# Designing a nanobody against ArsR

The target is the regulatory protein ArsR from Candidatus Moranbacteria.

Target sequence: MIDLCNFLKIISDKNRLKIICLLGNESLCVCKIFKSLNLSQKLTSHHLGQLKKAGILERKKRGSFAYYNLNKKILKEKSKLLNQLTR

Starting nanobody, numbered sequentially along the chain: QVQLQESGGGLVQAGGSLRLSCAASGNTSSIFLMGWYRQAPGKERELVASIFGFFFLRYADSVKGRFTISRDNAKNTVYLQMNSLKPEDTAVYYCAAGRSPDIRRVLGRREEFDYWGQGTQVTVSS

Predicted starting complex, target first:
């Protein structure tokens, strides 16, 4: 099923990993994310775009702000697959 | 540096439940891997459960379906909910943590943990 190798490549980036861990079970706007990680807004938006394009994040607009949260289904699927393939 | 403090161990009857907690303190901003190992007398220390980055969970086959690892990101605390306990679960349980956002650590192998707690005894009587 779905490209585990590509998934691992996407989350190998240190900043994208930090975003995933920061979000957890939360829905956060772009400003909260880049301020919490002490990254530029431009760099943060780039990584969020990459993660969304890969299906790892969901994006919702609430008024004038974009909010992001983890796609729990995809993460659960990839975790299960990795566990099946390892030990 | 990072200090790990386990709590929640003790004596419980078979079929019972315990919840272990492990609070990380110190320079915790880059702890991405946390987990639980256990060591029974005369046996090697073995992985019980690990959590990488909140999303990747691993369990030993012997505890799947009975134990649940979870993490409170705000408190840098990891939990191990242990249900349907059996006498063979009797061991010293160690909290462990790994630094660095490095995907190569996702599997939670023993050498990937940088910090270890002192351990908490769990004893399951029949």
């Amino acid at each position: 099923m779905i490209d585990l190798c590509n998934f691992l490549k996407i989350i190998s980036d240190k900043n994208r990993l930090k975003i995933i861990c920061l979000l957890g079970n939360e829905s956060l706007c772009v400003c909260k994310i880049f301020k919490s990680l002490n990254l530029s807004q431009k760099l943060t938006s780039h990584h969020l775009g990459q993660l969304k394009k890969a299906g790892i994040l969901e994006r919702k607009k609430r008024g004038s702000f974009a909010y992001y949260n983890l796609n729990k289904k995809i993460l659960k699927e990839k975790s299960k697959l990795l566990n099946q393939l390892t030990r | 540096q990072v200090q790990l403090q386990e709590s929640g161990g003790g004596l419980v009857q078979a079929g019972g439940s315990l919840r272990l907690s492990c609070a990380a303190s110190g320079n915790t901003s880059s702890i991405f891997l946390m987990g639980w190992y256990r060591q029974a007398p005369g046996k090697e220390r073995e992985l019980v459960a690990s959590i990488f980055g909140f999303f990747f969970l691993r369990y030993a086959d012997s505890v799947k379906g009975r134990f649940t690892i979870s993490r409170d990101n705000a408190k840098n605390t990891v939990y191990l909910q242990m249900n349907s306990l059996k006498p063979e679960d009797t061991a010293v349980y160690y909290c462990a943590a790994g630094r660095s956002p490095d995907i190569r650590r996702v599997l939670g192998r023993r050498e990937e943990f940088d910090y270890w707690g002192q351990g908490t005894q769990v004893t399951v009587s029949s």

All structures and binding effects here are computed predictions, not measurements.

## L57→I

Q: Binder L57, in CDR2, hydrogen-bonds through its backbone to target N83. After L57→I, does the binder hold the target more or less avidly?

A: Apparently neither; predicted binding is about the same. I57 keeps the bond, which probably depends little on this side chain. The starting design remains the parent, our best so far.

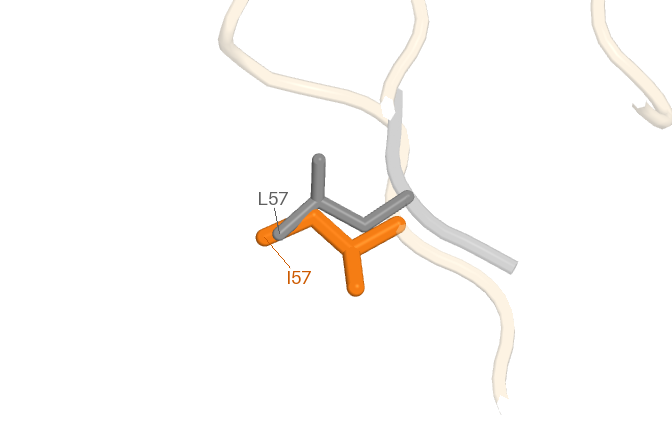
L57→I, with the old side chain gray and the new one orange; target residues, blue in these close-ups, are too distant to appear. Throughout, dashed lines are the polar contacts of just the one model drawn; the text counts only contacts that most of the models share.

## S30→D/F52→H

Q: Binder S30, in CDR1, has no stable contact, while F52, in CDR2, rests on target L17. Is S30→D/F52→H worth making?

A: Probably, yes. A gain in binding is predicted, and this candidate becomes the parent. D30 forms salt bridges with target K14 and K18, while H52 only grazes L17. Pairing an acid with two lysines is the likely benefit, though neither replacement is tested alone.

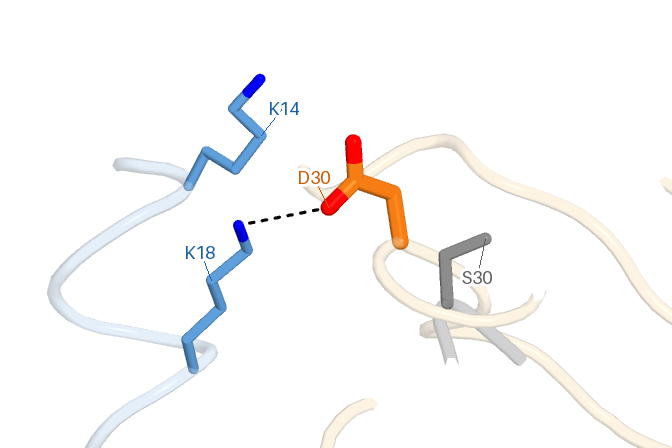
S30→D beside target K14 and K18.

## V106→A

Q: In this parent, V106 of CDR3 makes no lasting target contact. Does V106→A sacrifice binding strength?

A: No, predicted strength improves, so A106 is carried forward. It makes no steady contact either, but binder R58 gains a hydrogen bond to target T86, and binder D61 a salt bridge with target R87. The smaller side chain may let the binder settle differently.

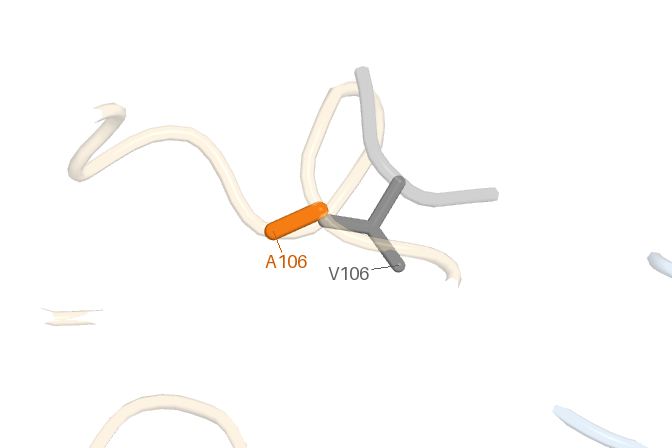
V106→A, with no target residue near enough to draw.

## F54→H/F55→M

Q: In CDR2, binder F54 lies against target G24 and N25, and F55 against F7, I11, I20 and L75. Tighter or looser binding after F54→H/F55→M?

A: Much looser, by prediction, so the parent stays. No reliable bound structure emerges. Flexible methionine may fill that hydrophobic patch less well than a ring, but H54 could also be responsible.

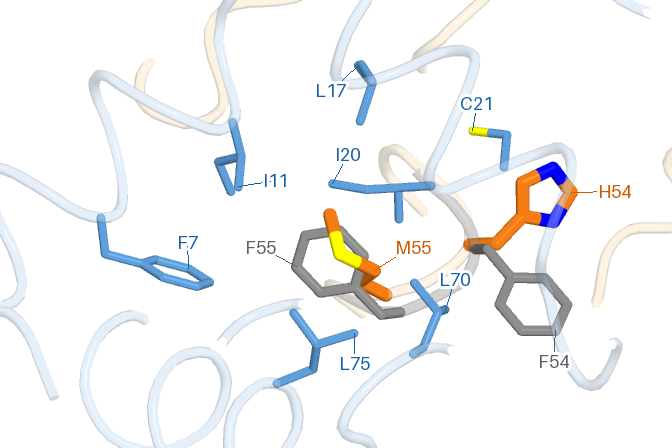
F54→H/F55→M with target F7, I11, I20, C21 and L75.

## H52→F/F54→P/P101→A/R104→L

Q: Binder H52 grazes target L17, and F54 meets G24 and N25. In CDR3, P101 brushes target I11, S12, K14 and L17, while R104 leans on L8. Would H52→F/F54→P/P101→A/R104→L make binding worse or better?

A: Better, the model suggests, and all four carry forward. F52 regains its packing on target L17, and P54 sits against I20 and C21. A101 keeps the same light contacts, L104 just reaches target L82, and binder D61 loses its salt bridge. Closer nonpolar packing by CDR2 may explain the gain, but the credit cannot be divided.

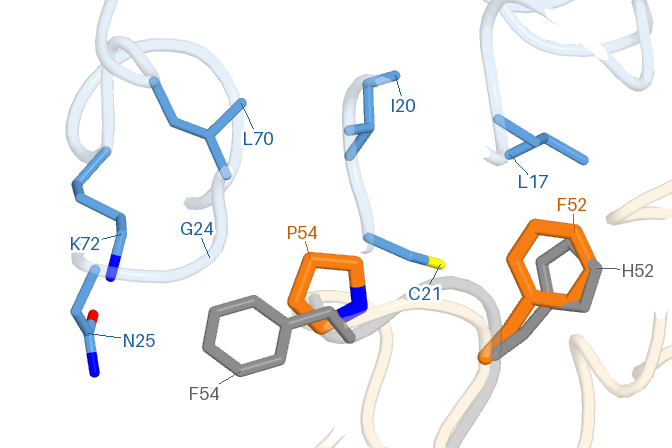
H52→F and F54→P near target L17, I20, C21, G24 and N25.

## F52→N/F56→I

Q: Binder F52 covers target L17, and F56 lies across S79, L82 and N83. Would F52→N/F56→I bind any differently from the parent?

A: Yes, far more weakly in the prediction, and the parent is kept. The complex cannot be modelled with confidence. Removing two rings probably strips packing from both target helices.

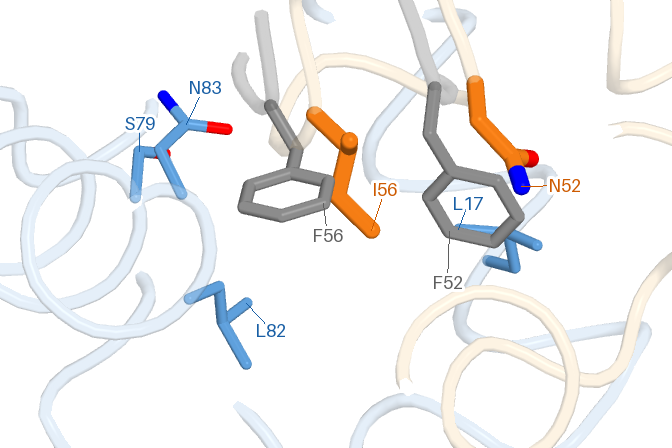
F52→N/F56→I with target L17, S79, L82 and N83.

## S29→E/F52→W/I103→N/L107→S

Q: Binder S29 skims target K18, and F52 contacts L17. In CDR3, I103 meets target I11 and L82, and L107 meets T86. After S29→E/F52→W/I103→N/L107→S, is binding more or less avid?

A: Far less avid, the calculation says, so none is retained. No dependable pose is found. Making two nonpolar CDR3 contacts polar could be costly, and tryptophan may crowd position 52.

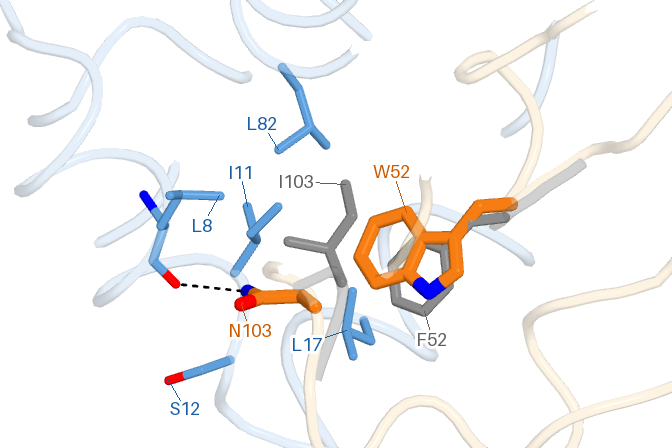
F52→W and I103→N near target L8, I11, L17 and L82.

## F55→S/F56→A/L104→V/L107→A

Q: Binder F55 nestles against target F7, I20 and L75, with a backbone hydrogen bond to S79. F56 spans target S79, L82 and N83, L104 brushes L82, and L107 touches T86. Is F55→S/F56→A/L104→V/L107→A worthwhile?

A: Probably not; binding is predicted to fall steeply, and the parent stands. The binder's placement becomes uncertain. All four side chains shrink, presumably leaving hydrophobic target surface uncovered.

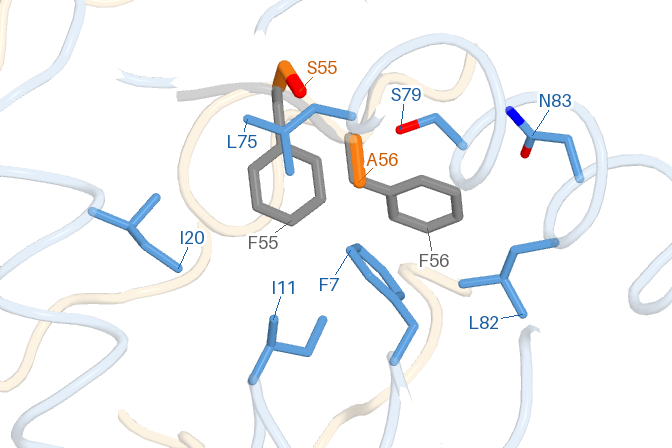
F55→S and F56→A, overlaid on the parent's pose, with target F7, I20, L75, S79, L82 and N83.

## F55→L/R58→Y

Q: Binder F55 occupies the target's F7, I20 and L75 patch, while R58, also in CDR2, hydrogen-bonds to N83 and T86. Does F55→L/R58→Y sacrifice binding strength?

A: Yes, a great deal of predicted strength, so we keep the parent. L55 now meets target L75 and K76, and Y58 finds no steady partner. Binder F56 picks up target F7 and I11 but leaves N83. The loop seems to shift when the ring and the arginine's bonds go together.

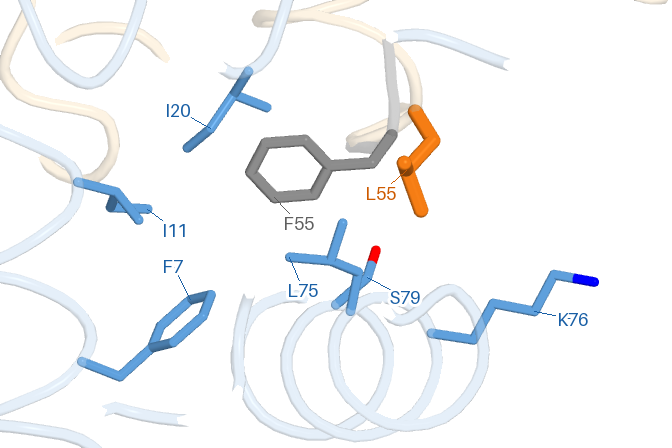
F55→L with target F7, I20, L75, K76 and S79.

## F52→I

Q: Binder F52 presses on target L17. Tighter or looser after F52→I alone?

A: Much looser, as modelled, and F52 stays. I52 has no stable contact, and binder F55 loses target F7. Hydrophobicity alone appears insufficient. Since histidine was tolerated earlier despite hardly touching L17, a flat ring may suit this space better than a β-branched side chain.

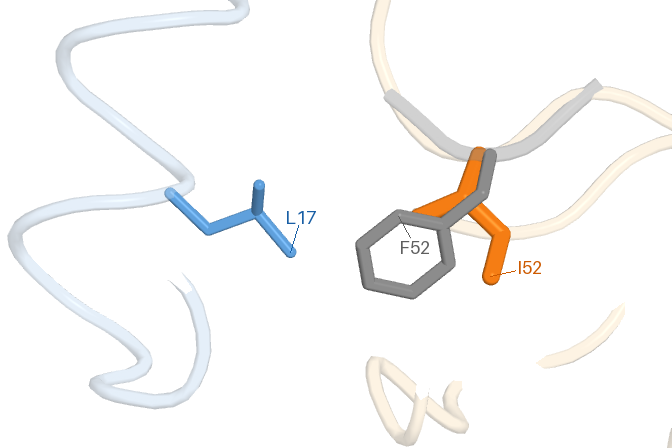
F52→I beside target L17.

## F55→W/R58→L

Q: Again, binder F55 contacts target F7, I20, L75 and S79, and R58 bonds to N83 and T86. Hypothetically, is F55→W/R58→L worse for binding, or better?

A: Far worse, by prediction; the parent is unchanged. W55 actually reaches further, adding target I11 and L17. But L58 cannot make arginine's hydrogen bonds, and binder L57 loses its backbone bond to target N83. Either those losses outweigh the extra packing, or the larger ring itself displaces the loop.

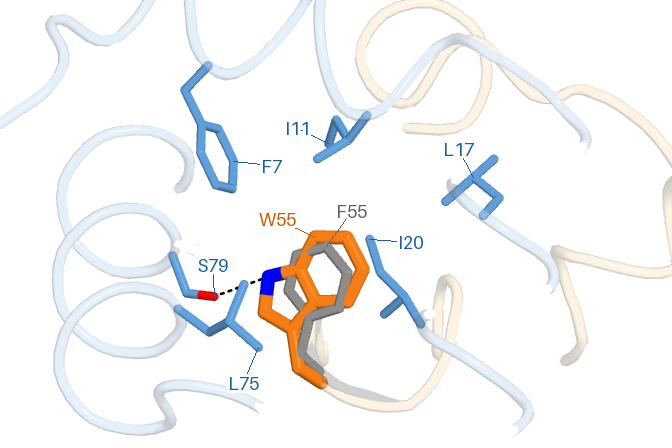
F55→W among target F7, I11, L17, I20, L75 and S79.

## D30→Y/F32→E/L57→M/L107→T

Q: In CDR1, binder D30 pairs with target K14 and K18, and F32 rests on K14, L17, K18 and C21. Binder L57 bonds to target N83, and L107 touches T86. Would D30→Y/F32→E/L57→M/L107→T change binding?

A: Yes, it is predicted to be much weaker, and the candidate is dropped. There is no trustworthy pose. E32 might seem to suit the lysines, but it probably cannot replace a ring's packing, and Y30 gives up the existing charge pairing.

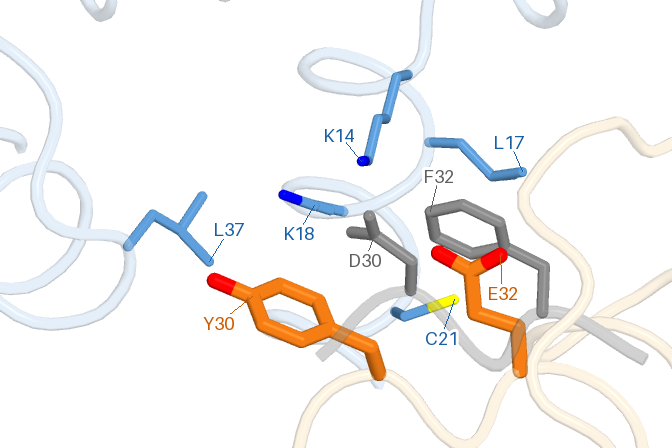
D30→Y and F32→E near target K14, L17, K18 and C21.

## F52→L/I103→Y/L104→N/L107→V

Q: Binder F52 contacts target L17, I103 meets I11 and L82, L104 grazes L82, and L107 meets T86. More or less avid after F52→L/I103→Y/L104→N/L107→V?

A: Much less avid, the model indicates, so the parent holds. No convincing complex is obtained. Losing the ring at 52 is one suspect and bulky Y103 another, but this candidate cannot separate them.

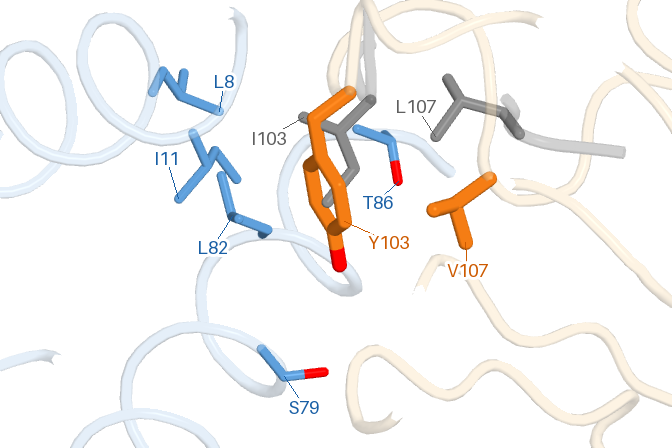
I103→Y and L107→V with target L8, I11, L82 and T86.

## F32→W/L57→W

Q: Binder F32 fits against target K14, L17, K18 and C21, while L57 offers its backbone to N83. Is F32→W/L57→W worth trying?

A: Probably not; a large loss of binding is predicted, and neither is adopted. The pose is unresolved. Tryptophan may be too big for the space at 32, though W57 could also disturb CDR2.

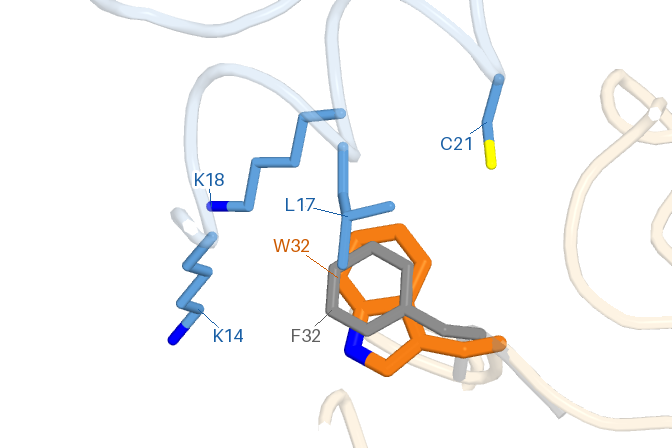
F32→W with target K14, L17, K18 and C21.

## L57→M/S100→T

Q: Binder L57 has its backbone bond to target N83, and S100, in CDR3, has no persistent contact. Does L57→M/S100→T cost binding strength?

A: No, computed strength improves, making this the new parent. M57 keeps the bond and T100 still has no steady partner, so the contacts do not explain the gain.

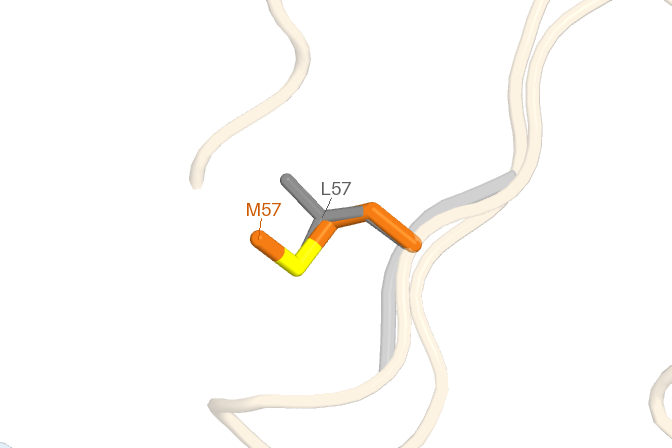
L57→M, with no target residue close enough to show.

## G53→K/F55→W/I103→P/L104→P

Q: Binder G53, in CDR2, lightly touches target C21, and F55 fills its hydrophobic patch. I103 meets target I11 and L82, and L104 now rests on L8. Tighter or looser after G53→K/F55→W/I103→P/L104→P?

A: Far looser, we predict, so the parent remains. No credible pose results. Consecutive prolines may distort CDR3, while two larger side chains may crowd CDR2.

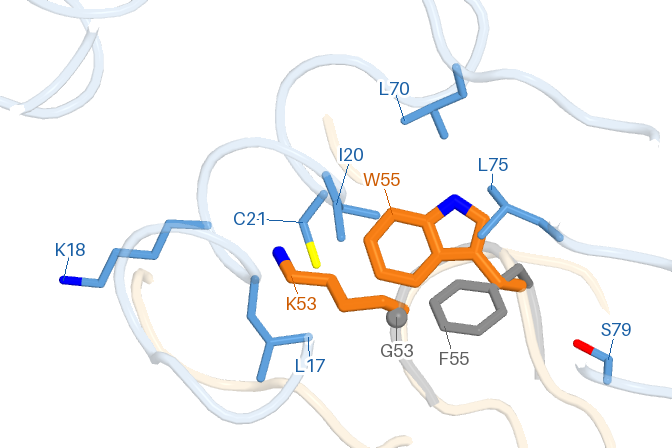
G53→K and F55→W, placed on the parent's pose, near target L17, I20, C21, L75 and S79.

## G53→L/F55→Q

Q: Binder G53 skirts target C21, and F55 engages F7, I20, L75 and S79. Would G53→L/F55→Q make a worse binder or a better one?

A: A much worse one, as computed, and it is set aside. L53 only brushes target L17 and C21, Q55 barely reaches S79, and binder R58 loses its bond to target N83. Polar glutamine is probably a poor match for the hydrophobic patch, although losing glycine's flexibility may also matter.

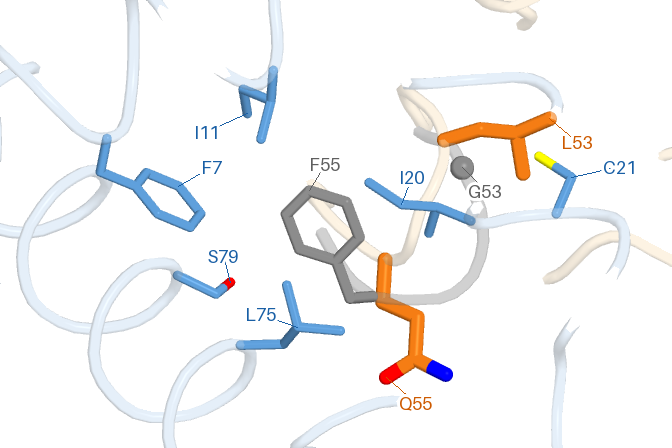
G53→L/F55→Q with target F7, I20, C21, L75 and S79.

## I103→L/L104→I

Q: Binder I103 contacts target I11 and L82, and L104 contacts L8. Would I103→L/L104→I bind any differently from the parent?

A: No, essentially no differently in the prediction, so the parent is retained. Both positions keep their partners, and L103 adds target L8. This surface seems to accept aliphatic side chains of similar size.

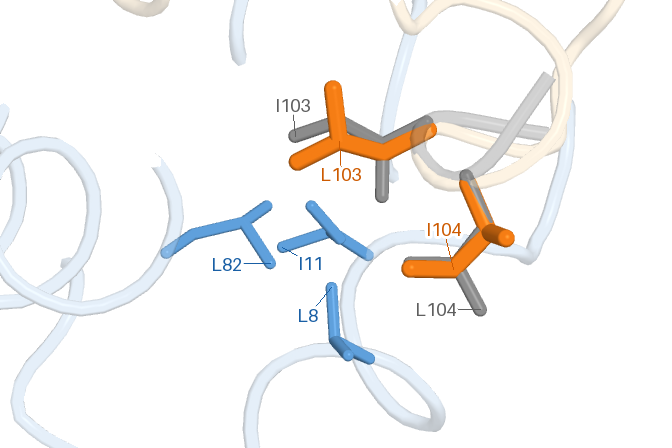
I103→L/L104→I against target L8, I11 and L82.

## The resulting design

The best design carries S30→D/F54→P/L57→M/S100→T/P101→A/R104→L/V106→A, with F52 restored. It is predicted to bind far better than the start, through a confidently modelled interface.

Final sequence: QVQLQESGGGLVQAGGSLRLSCAASGNTSDIFLMGWYRQAPGKERELVASIFGPFFMRYADSVKGRFTISRDNAKNTVYLQMNSLKPEDTAVYYCAAGRTADILRALGRREEFDYWGQGTQVTVSS

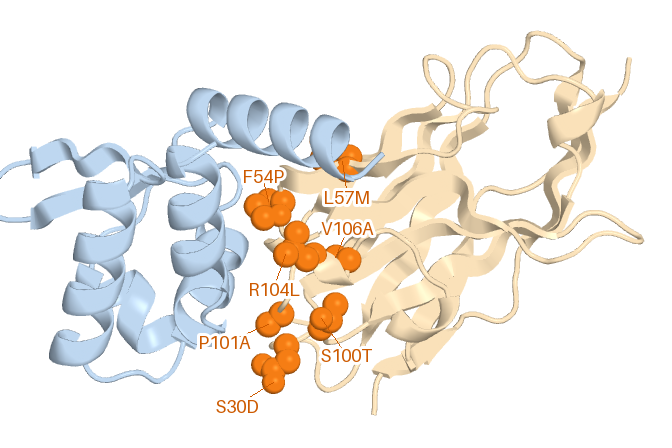
The final complex, with the target pale blue, the binder pale orange and side chains that differ from the start as orange spheres.

## What this target wants

The predictions favor a core of binder phenylalanines: F32 against target K14, L17, K18 and C21; F52 on L17; F55 on F7, I20 and L75; and F56 along S79, L82 and N83. Compact P54 fits beside target I20 and C21. In CDR3, they favor medium aliphatic side chains at 103, 104 and 107, covering target L8, I11, L82 and T86, and alanine at 106.

Around this core, the preferred design has an acid at 30, paired with target K18, and arginine at 58, bonding to N83 and T86. Binder positions 55 and 57 hydrogen-bond through their backbones to target S79 and N83, and framework N73 bonds to the backbone of target C21.

The predictions argue against isoleucine at 52 and, less directly, against replacing F32, F55, F56 or R58, enlarging G53, or putting polar residues or prolines at the CDR3 contacts. Those warnings come from combined replacements, so individual blame is uncertain. Even a larger ring with more contacts is no guarantee of better predicted binding.